The starting design is a 65-residue minibinder, modelled with its first strand lying alongside a strand of its target, NHL repeat containing 4 from Tetrapoda.

Target sequence, possibly a single domain of the protein: ALDRTFKIQSTHSVSSLRGPRFVCGAPAGGFVVSEECGDVKLFNCKRTLVGCLGARYRHQFGNPAGVCADVEGNIIVADEQHRAVHLFPQRGSPLCLVSKGLRKPAGVACSNSGLLFVADAGDNCVKIFKYRVRP

Starting binder: SPLYIIVYLPGKVTVEVVPLADGRRKVIFRDEDGEIAAIFLKPDDVIESAVYDGDTFIARIRLSN

Predicted complex (target, then binder):
Amino acid sequence: ALDRTFKIQSTHSVSSLRGPRFVCGAPAGGFVVSEECGDVKLFNCKRTLVGCLGARYRHQFGNPAGVCADVEGNIIVADEQHRAVHLFPQRGSPLCLVSKGLRKPAGVACSNSGLLFVADAGDNCVKIFKYRVRP
Amino acid sequence: SPLYIIVYLPGKVTVEVVPLADGRRKVIFRDEDGEIAAIFLKPDDVIESAVYDGDTFIARIRLSN
């Protein structure tokens, strides 16, 4: 029989979070956490808070939800209240990727080929957008 | 209630449906630059609609249980 044992090497807590919703790996090796009706916080690999996307980019989130990072190091955030998905580049200004066709965006993911996947809990579906042109 | 995949693609899009040996269908979305995306459908999945809303191509696919 196949033995599939997964063990937790250690656990740590991060005390600076208020109502965490979604998490993803950060481009630089830490992690990114969205907070209910708050901001999106970035932590380094030592679990130290290094910034907030809203504050850093002067972007006002409504209720940030799903987060993911793409292969270019962009952080992509769904906003349930604003019914939108935004991209936060490592350099430059944030971009609105989707502002129409969303009811209650929750989870997000992206592919290496430039597709954006949005789980929309309001419409009980996965919505697929092209956000990057292939080279 | 049924689960959907809804595809939103800019510009002129063509759709090709290729039956596979295992009973699934490969649905390929293409623009002028080539293949944009492909979705594999189970035999009972249904492409409910494929229409334009302005310059946006929208396809709705209903997934079976």

The binder's Y4, I6 and Y8 form backbone hydrogen bonds with the target's N124, V126 and I128. At one end of this pairing, binder S1, P2 and L3 gather around target N124. At the other, binder D31 forms a salt bridge from a loop to target K130.

All structures and binding effects here are computed estimates that await experimental confirmation. Each candidate edits the template, meaning the best binder so far, and is compared with it.

Q: Should I worry about I to D at position 6 together with A to L at position 37?

A: Yes, binding is predicted to worsen. Binder I6 rests against target C125 and K127, while A37, on the binder's fourth strand, grazes target L115. The candidate cannot be placed reliably. A short, charged aspartate may cover that surface poorly, though this pair does not separate the edits.

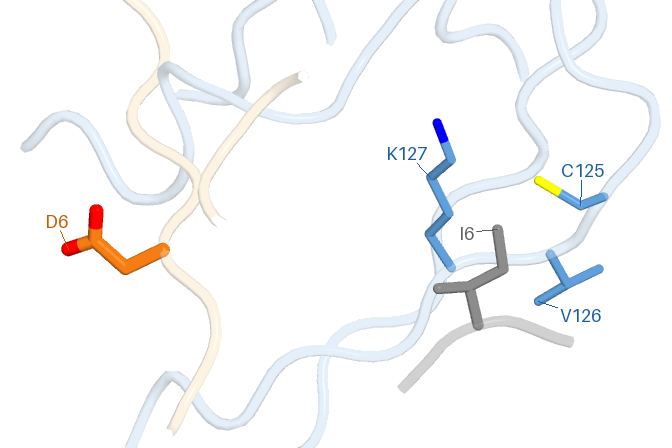
I to D at position 6, overlaid on the earlier pose, with the old side chain gray, the new one orange and target C125, V126 and K127 blue. Each close-up shows one of several predicted models, with close polar atoms joined by dashes; only those that persist from model to model count as bonds in the text.

Q: Does Y to Q at position 4 raise, lower or preserve binding?

A: It lowers predicted binding. Binder Y4 pairs through its backbone with target N124 and V126. Glutamine could make the same bonds, yet no dependable placement emerges, which suggests that the ring matters too.

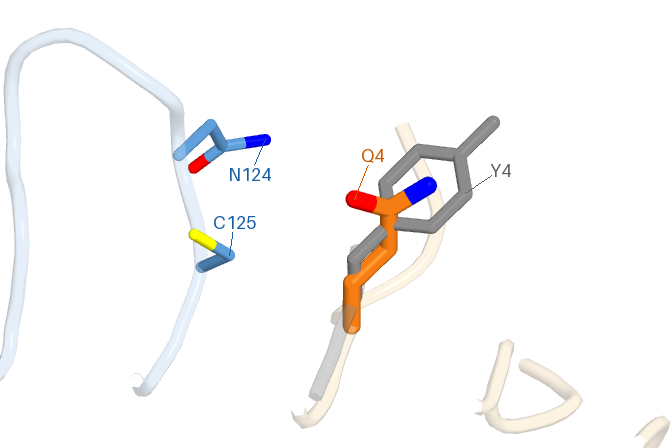
Y to Q at position 4, beside target N124 and C125.

Q: Would a candidate with P to V at position 2, Y to L at position 8 and D to E at position 33 outcompete the template?

A: No, it is expected to lose. In the template, binder P2 hydrogen-bonds to target N124, Y8 lies against target K127 and F129, and D33 brushes target R134. The new arrangement is uncertain. Losing the broad tyrosine ring is one plausible cause.

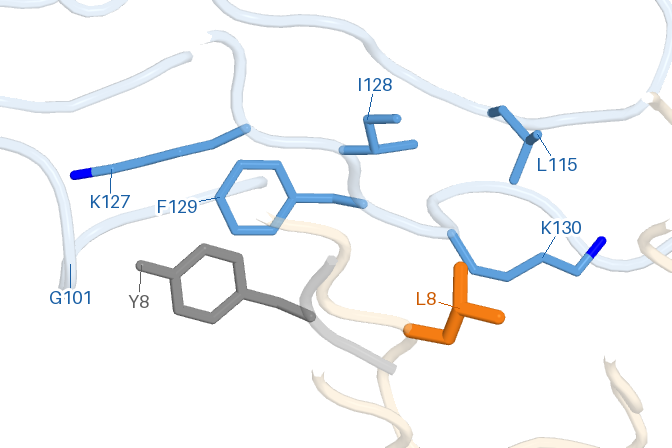
Y to L at position 8, with nearby target residues including K127, I128 and F129.

Q: Might S to Q at position 1 plus L to W at position 9 harm binding?

A: Yes, predicted binding falls. Binder S1 hydrogen-bonds to target N124, and L9 only just reaches target K130. Both replacements are larger, but without a trustworthy model of the complex, neither can be blamed.

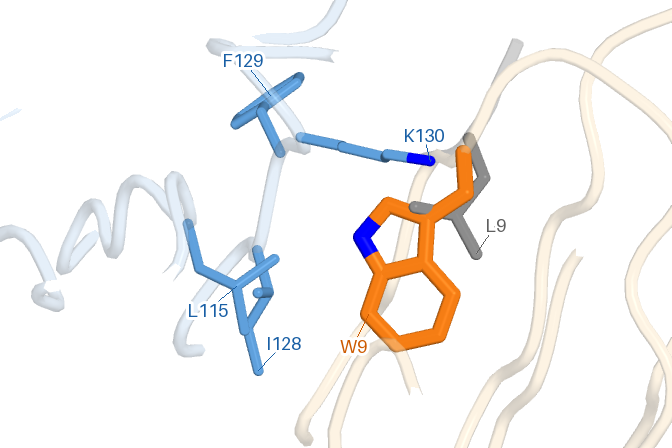
L to W at position 9, near target L115, I128, F129 and K130.

Q: Is binding raised, lowered or preserved by L to Q at position 3, I to V at position 5 and L to E at position 9?

A: Lowered, by prediction. Binder L3 meets target N124, I5 meets target I128, and L9 skims target K130. All three edits reduce the pairing strand's hydrophobic surface, perhaps explaining why the candidate finds no clear seat.

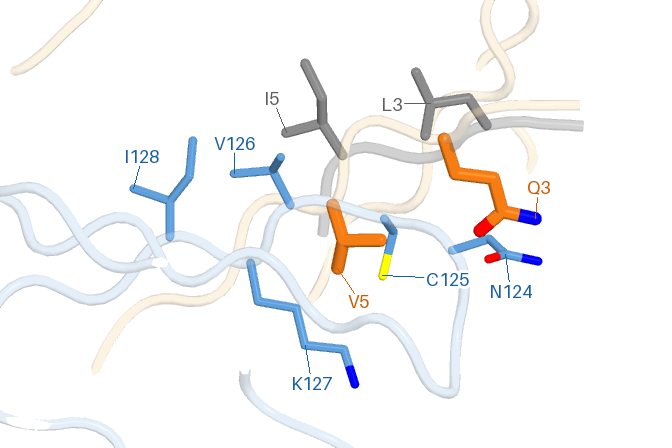
I to V at position 5 and L to Q at position 3, along target N124 through I128.

Q: Would L to E at position 9 alone beat the template?

A: No, it is predicted to lose. Glutamate might seem suited to nearby target K130, but binder L9 hardly touches that lysine, and the edited binder has no reliable placement. The contacts do not explain the loss.

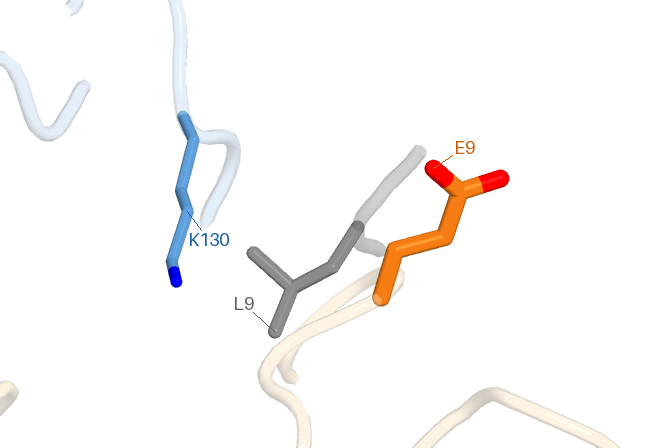
L to E at position 9, beside target K130.

Q: Should I be concerned about I to M at position 6, D to Q at position 33 and I to V at position 36?

A: No, predicted binding improves greatly, and all three edits enter the template. Binder M6 keeps the backbone bonds and the contacts with target C125 and K127. V36 settles against target K130, which I36 only grazed, while Q33 stays peripheral. Binder Y4 also gains contact with target C125. Flexible methionine may fit better than branched isoleucine, but no single edit can take the credit.

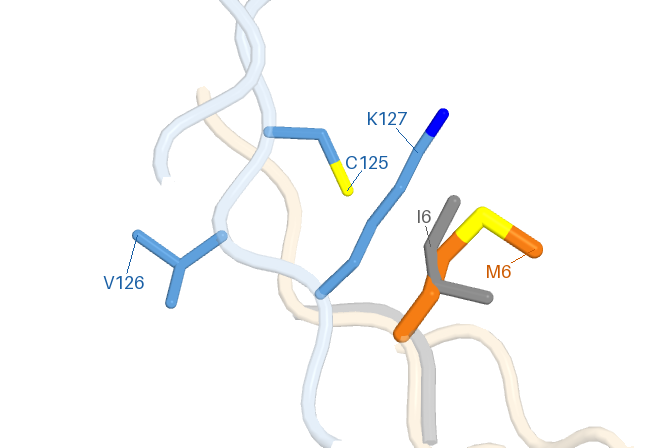
I to M at position 6, beside target C125, V126 and K127.

Q: Do L to F at position 3, E to I at position 35 and I to V at position 39 raise, lower or preserve binding?

A: They sharply lower predicted binding. In the template, binder L3 leans on target N124, E35 has no lasting contact, and I39 brushes target I128. The candidate cannot be positioned with confidence, so the cause stays open.

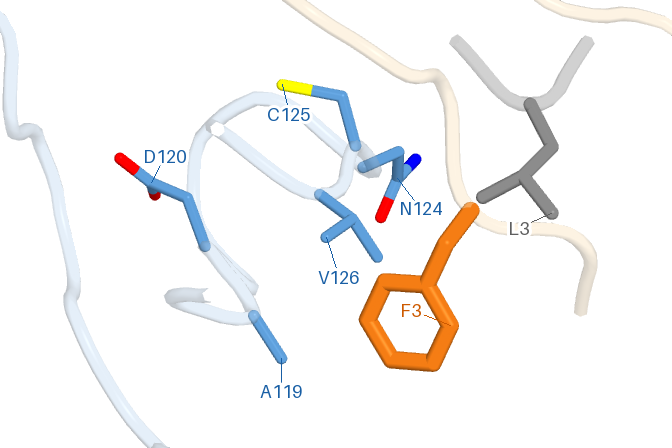
L to F at position 3, near target A119, D120, N124, C125 and V126.

Q: Would P to T at position 2 with M to I at position 6 outcompete the template?

A: No, it is expected to lose by a wide margin. Binder T2 retains the backbone hydrogen bond to target N124, and I6 has the same partners as M6. Isoleucine may fit less comfortably, or proline's rigidity may be missed. The contacts do not say which.

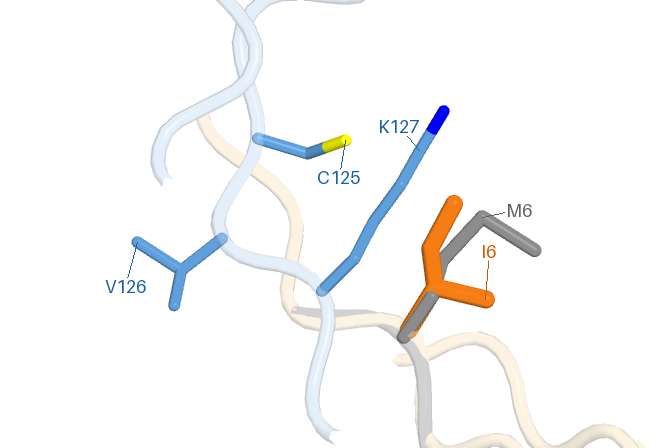
M to I at position 6, beside target C125, V126 and K127.

Q: Could Y to F at position 4 plus A to V at position 59 spoil binding?

A: No, binding is predicted to improve, and both edits are carried forward. Binder F4 keeps tyrosine's backbone bonds and its contact with target C125. Position 59 has no steady target contact before or after. A less polar ring may suit the cysteine, or valine may stabilize the binder's own sheet.

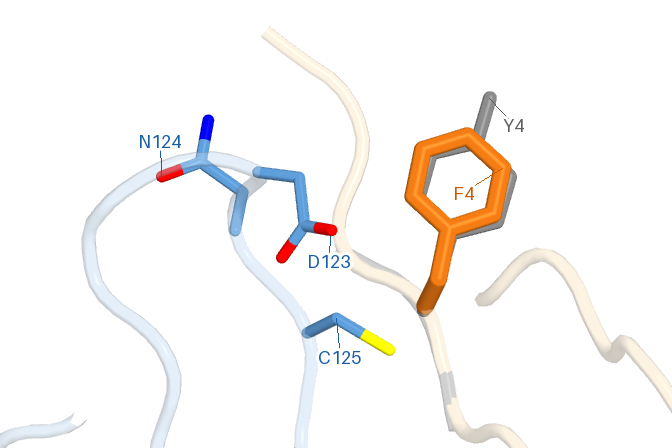
Y to F at position 4, near target D123, N124 and C125.

Q: Does F to K at position 4 strengthen, weaken or preserve binding?

A: It greatly weakens predicted binding. Binder K4 still pairs with target N124 and V126 and touches C125, and binder V7 gains contact with target I128. Since the old partners remain, the likely difference is that a flexible, charged chain substitutes poorly for a flat, nonpolar ring.

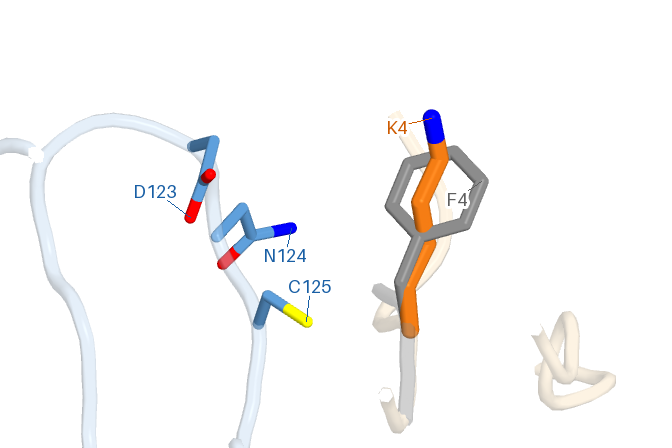
F to K at position 4, near target D123, N124 and C125.

Q: Would A to L at position 37 outcompete the template?

A: Yes, it is predicted to win, and it becomes the template. Binder A37 scarcely reaches target L115, whereas leucine nestles against both L115 and I128. The longer side chain probably covers a hydrophobic patch that alanine leaves open.

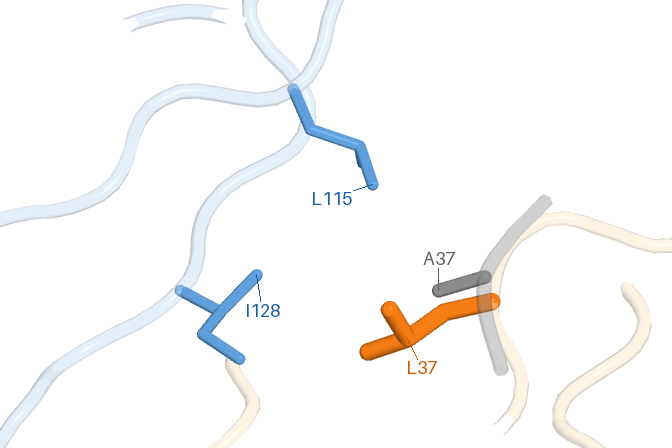
A to L at position 37, beside target L115 and I128.

Q: Should I worry about Y to F at position 8?

A: Yes, binding is predicted to worsen greatly. Binder Y8 lies against target K127 and F129 and pairs with I128. With F8, the binder sits differently and this residue loses steady contact with the target. Only a hydroxyl is removed, so that group appears important, although no specific bond accounts for it.

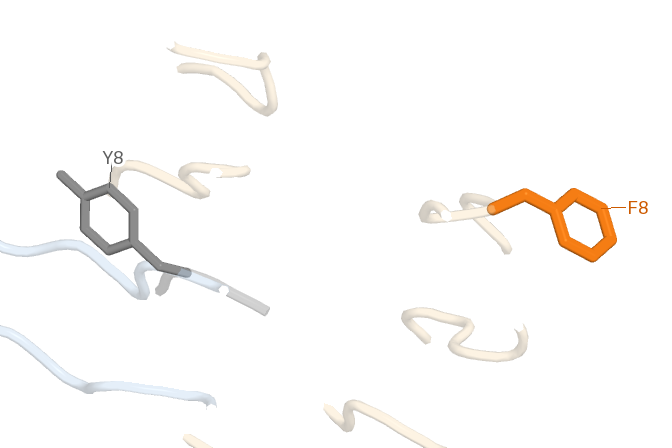
Y to F at position 8, with the old binder overlaid on the new pose and no target residue near enough to draw.

Q: Do F to M at position 4 and V to D at position 36 raise, lower or preserve binding?

A: They lower computed binding steeply. Binder F4 contacts target C125, while V36 in this template lightly touches target L115 and K130. No reliable complex emerges. Removing the ring could be responsible, as could introducing aspartate, which generally suits strands poorly.

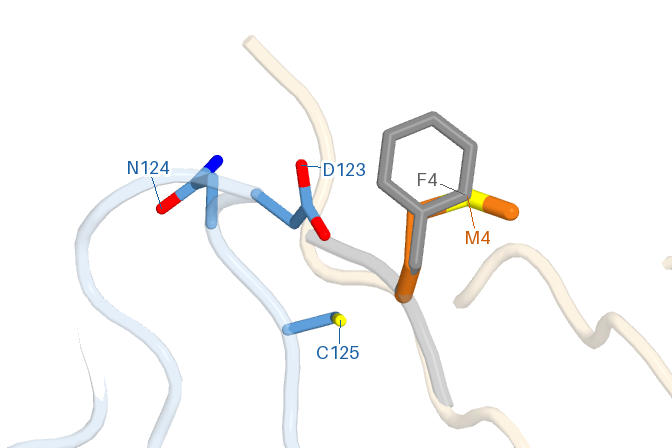
F to M at position 4, near target D123, N124 and C125.

Q: Would M to E at position 6 beat the template?

A: Yes, it is expected to bind better, and the edit is kept. Binder E6 preserves the backbone bonds to target V126 and I128 and the contacts with C125 and K127. Glutamate may combine enough length to cover this surface with a charge that complements the lysine, though no salt bridge is seen.

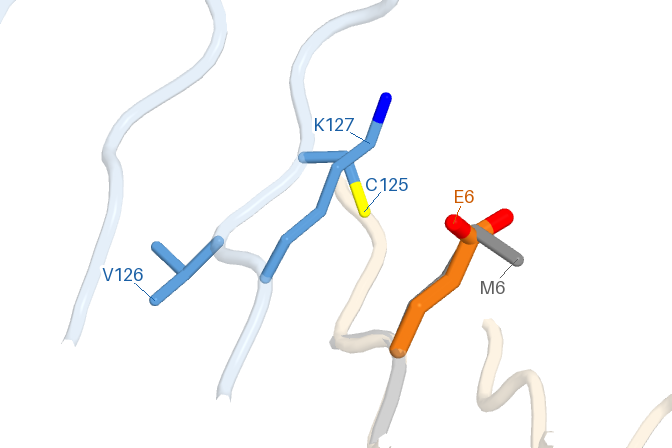
M to E at position 6, beside target C125, V126 and K127.

Q: Might L to F at position 3, D to Y at position 31 and L to Y at position 37 damage binding?

A: Yes, a large loss is predicted. Binder F3 still touches target N124, but Y31 trades the salt bridge with target K130 for simple contact, and Y37 leaves target I128 for L115 and K130. That lysine also gains a contact from binder P10 and a salt bridge from binder E35, which apparently fail to compensate.

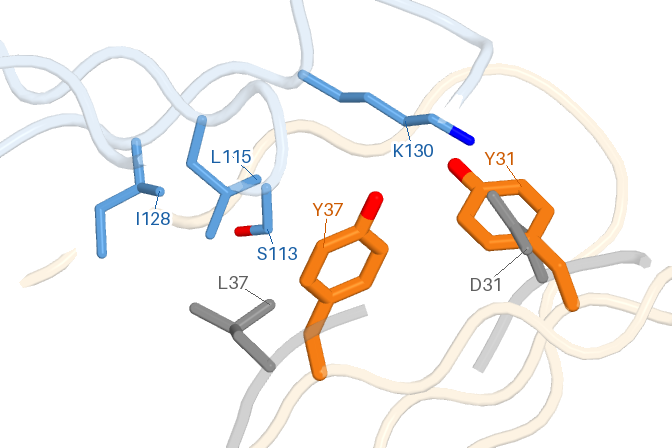
L to Y at position 37 and D to Y at position 31, near target S113, L115, I128 and K130.

Q: Is binding raised, lowered or preserved by P to T at position 2, F to Y at position 4 and E to I at position 6?

A: It is predicted to be much lower. Binder T2 makes a backbone hydrogen bond to target N124, which P2 now only grazes, and positions 4 and 6 keep their partners. Losing the negative charge near target K127 may contribute, as may restoring the ring's hydroxyl.

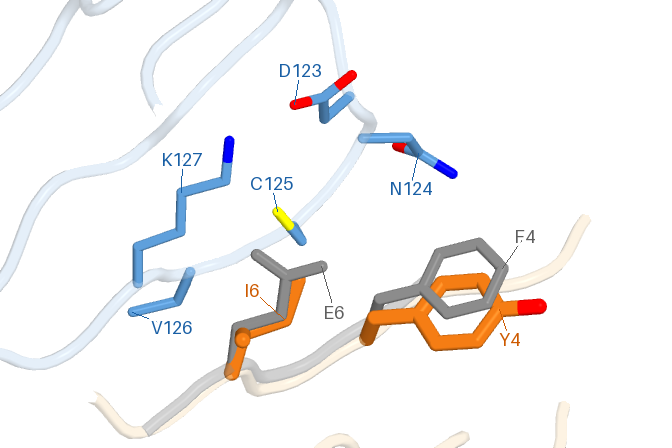
E to I at position 6 and F to Y at position 4, along target D123 through K127.

Q: Would P to T at position 2, E to I at position 6 and K to D at position 42 together outcompete the template?

A: No, the candidate is expected to lose heavily. Binder T2 again bonds to target N124, I6 keeps glutamate's partners, and V7 gains contact with target I128. Position 42 remains unengaged. Each candidate combining T2 with I6 has fared much worse, which casts suspicion on that pair without separating them.

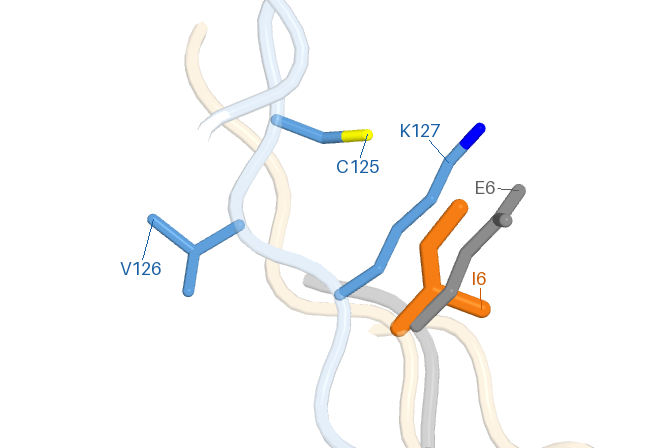
E to I at position 6, beside target C125, V126 and K127.

Q: Should I be concerned about E to R at position 6?

A: Yes, predicted binding weakens. Binder R6 keeps the existing contacts and adds a salt bridge to target D123, but it also brings positive charge close to target K127. That repulsion plausibly outweighs the new bridge.

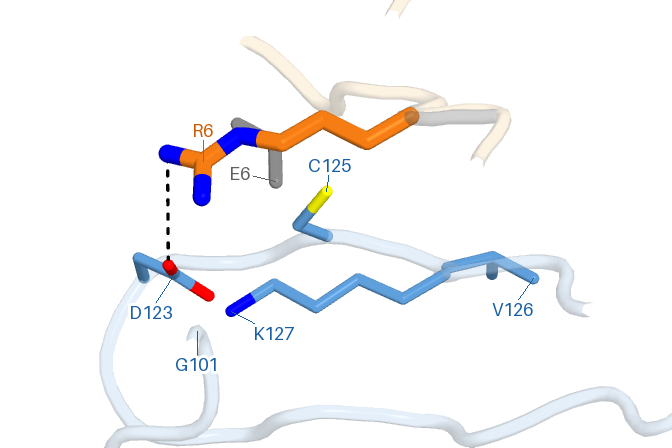
E to R at position 6, near target G101, D123, C125, V126 and K127.

The best design overall is the template that gained M to E at position 6. It differs from the start by carrying F4, E6, Q33, V36, L37 and V59. It is predicted to bind far better, and its interface is modelled with confidence.

Its sequence: SPLFIEVYLPGKVTVEVVPLADGRRKVIFRDEQGEVLAIFLKPDDVIESAVYDGDTFIVRIRLSN

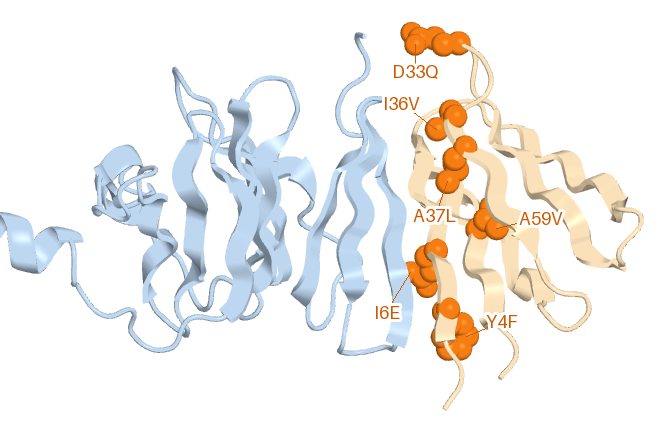
The whole final complex, with the target pale blue, the binder pale orange and side chains that differ from the start as orange spheres.

For this target, the predictions favor a binder strand whose positions 4, 6 and 8 pair with the backbone of target N124, V126 and I128. They favor an aromatic ring at position 4 against target C125, glutamate at 6 beside target K127, and specifically tyrosine at 8 against target K127 and F129. Leucine at 37 adds hydrophobic contact with target I128. The best design also places L3 against target N124, and D31 and V36 against target K130, though none of these is tested alone.

The predictions argue against glutamine or lysine at binder position 4, arginine at 6, phenylalanine at 8 and glutamate at 9. Combined edits also cast doubt on isoleucine or aspartate at 6, aspartate at 36, and bulky rings at 3, 31 and 37.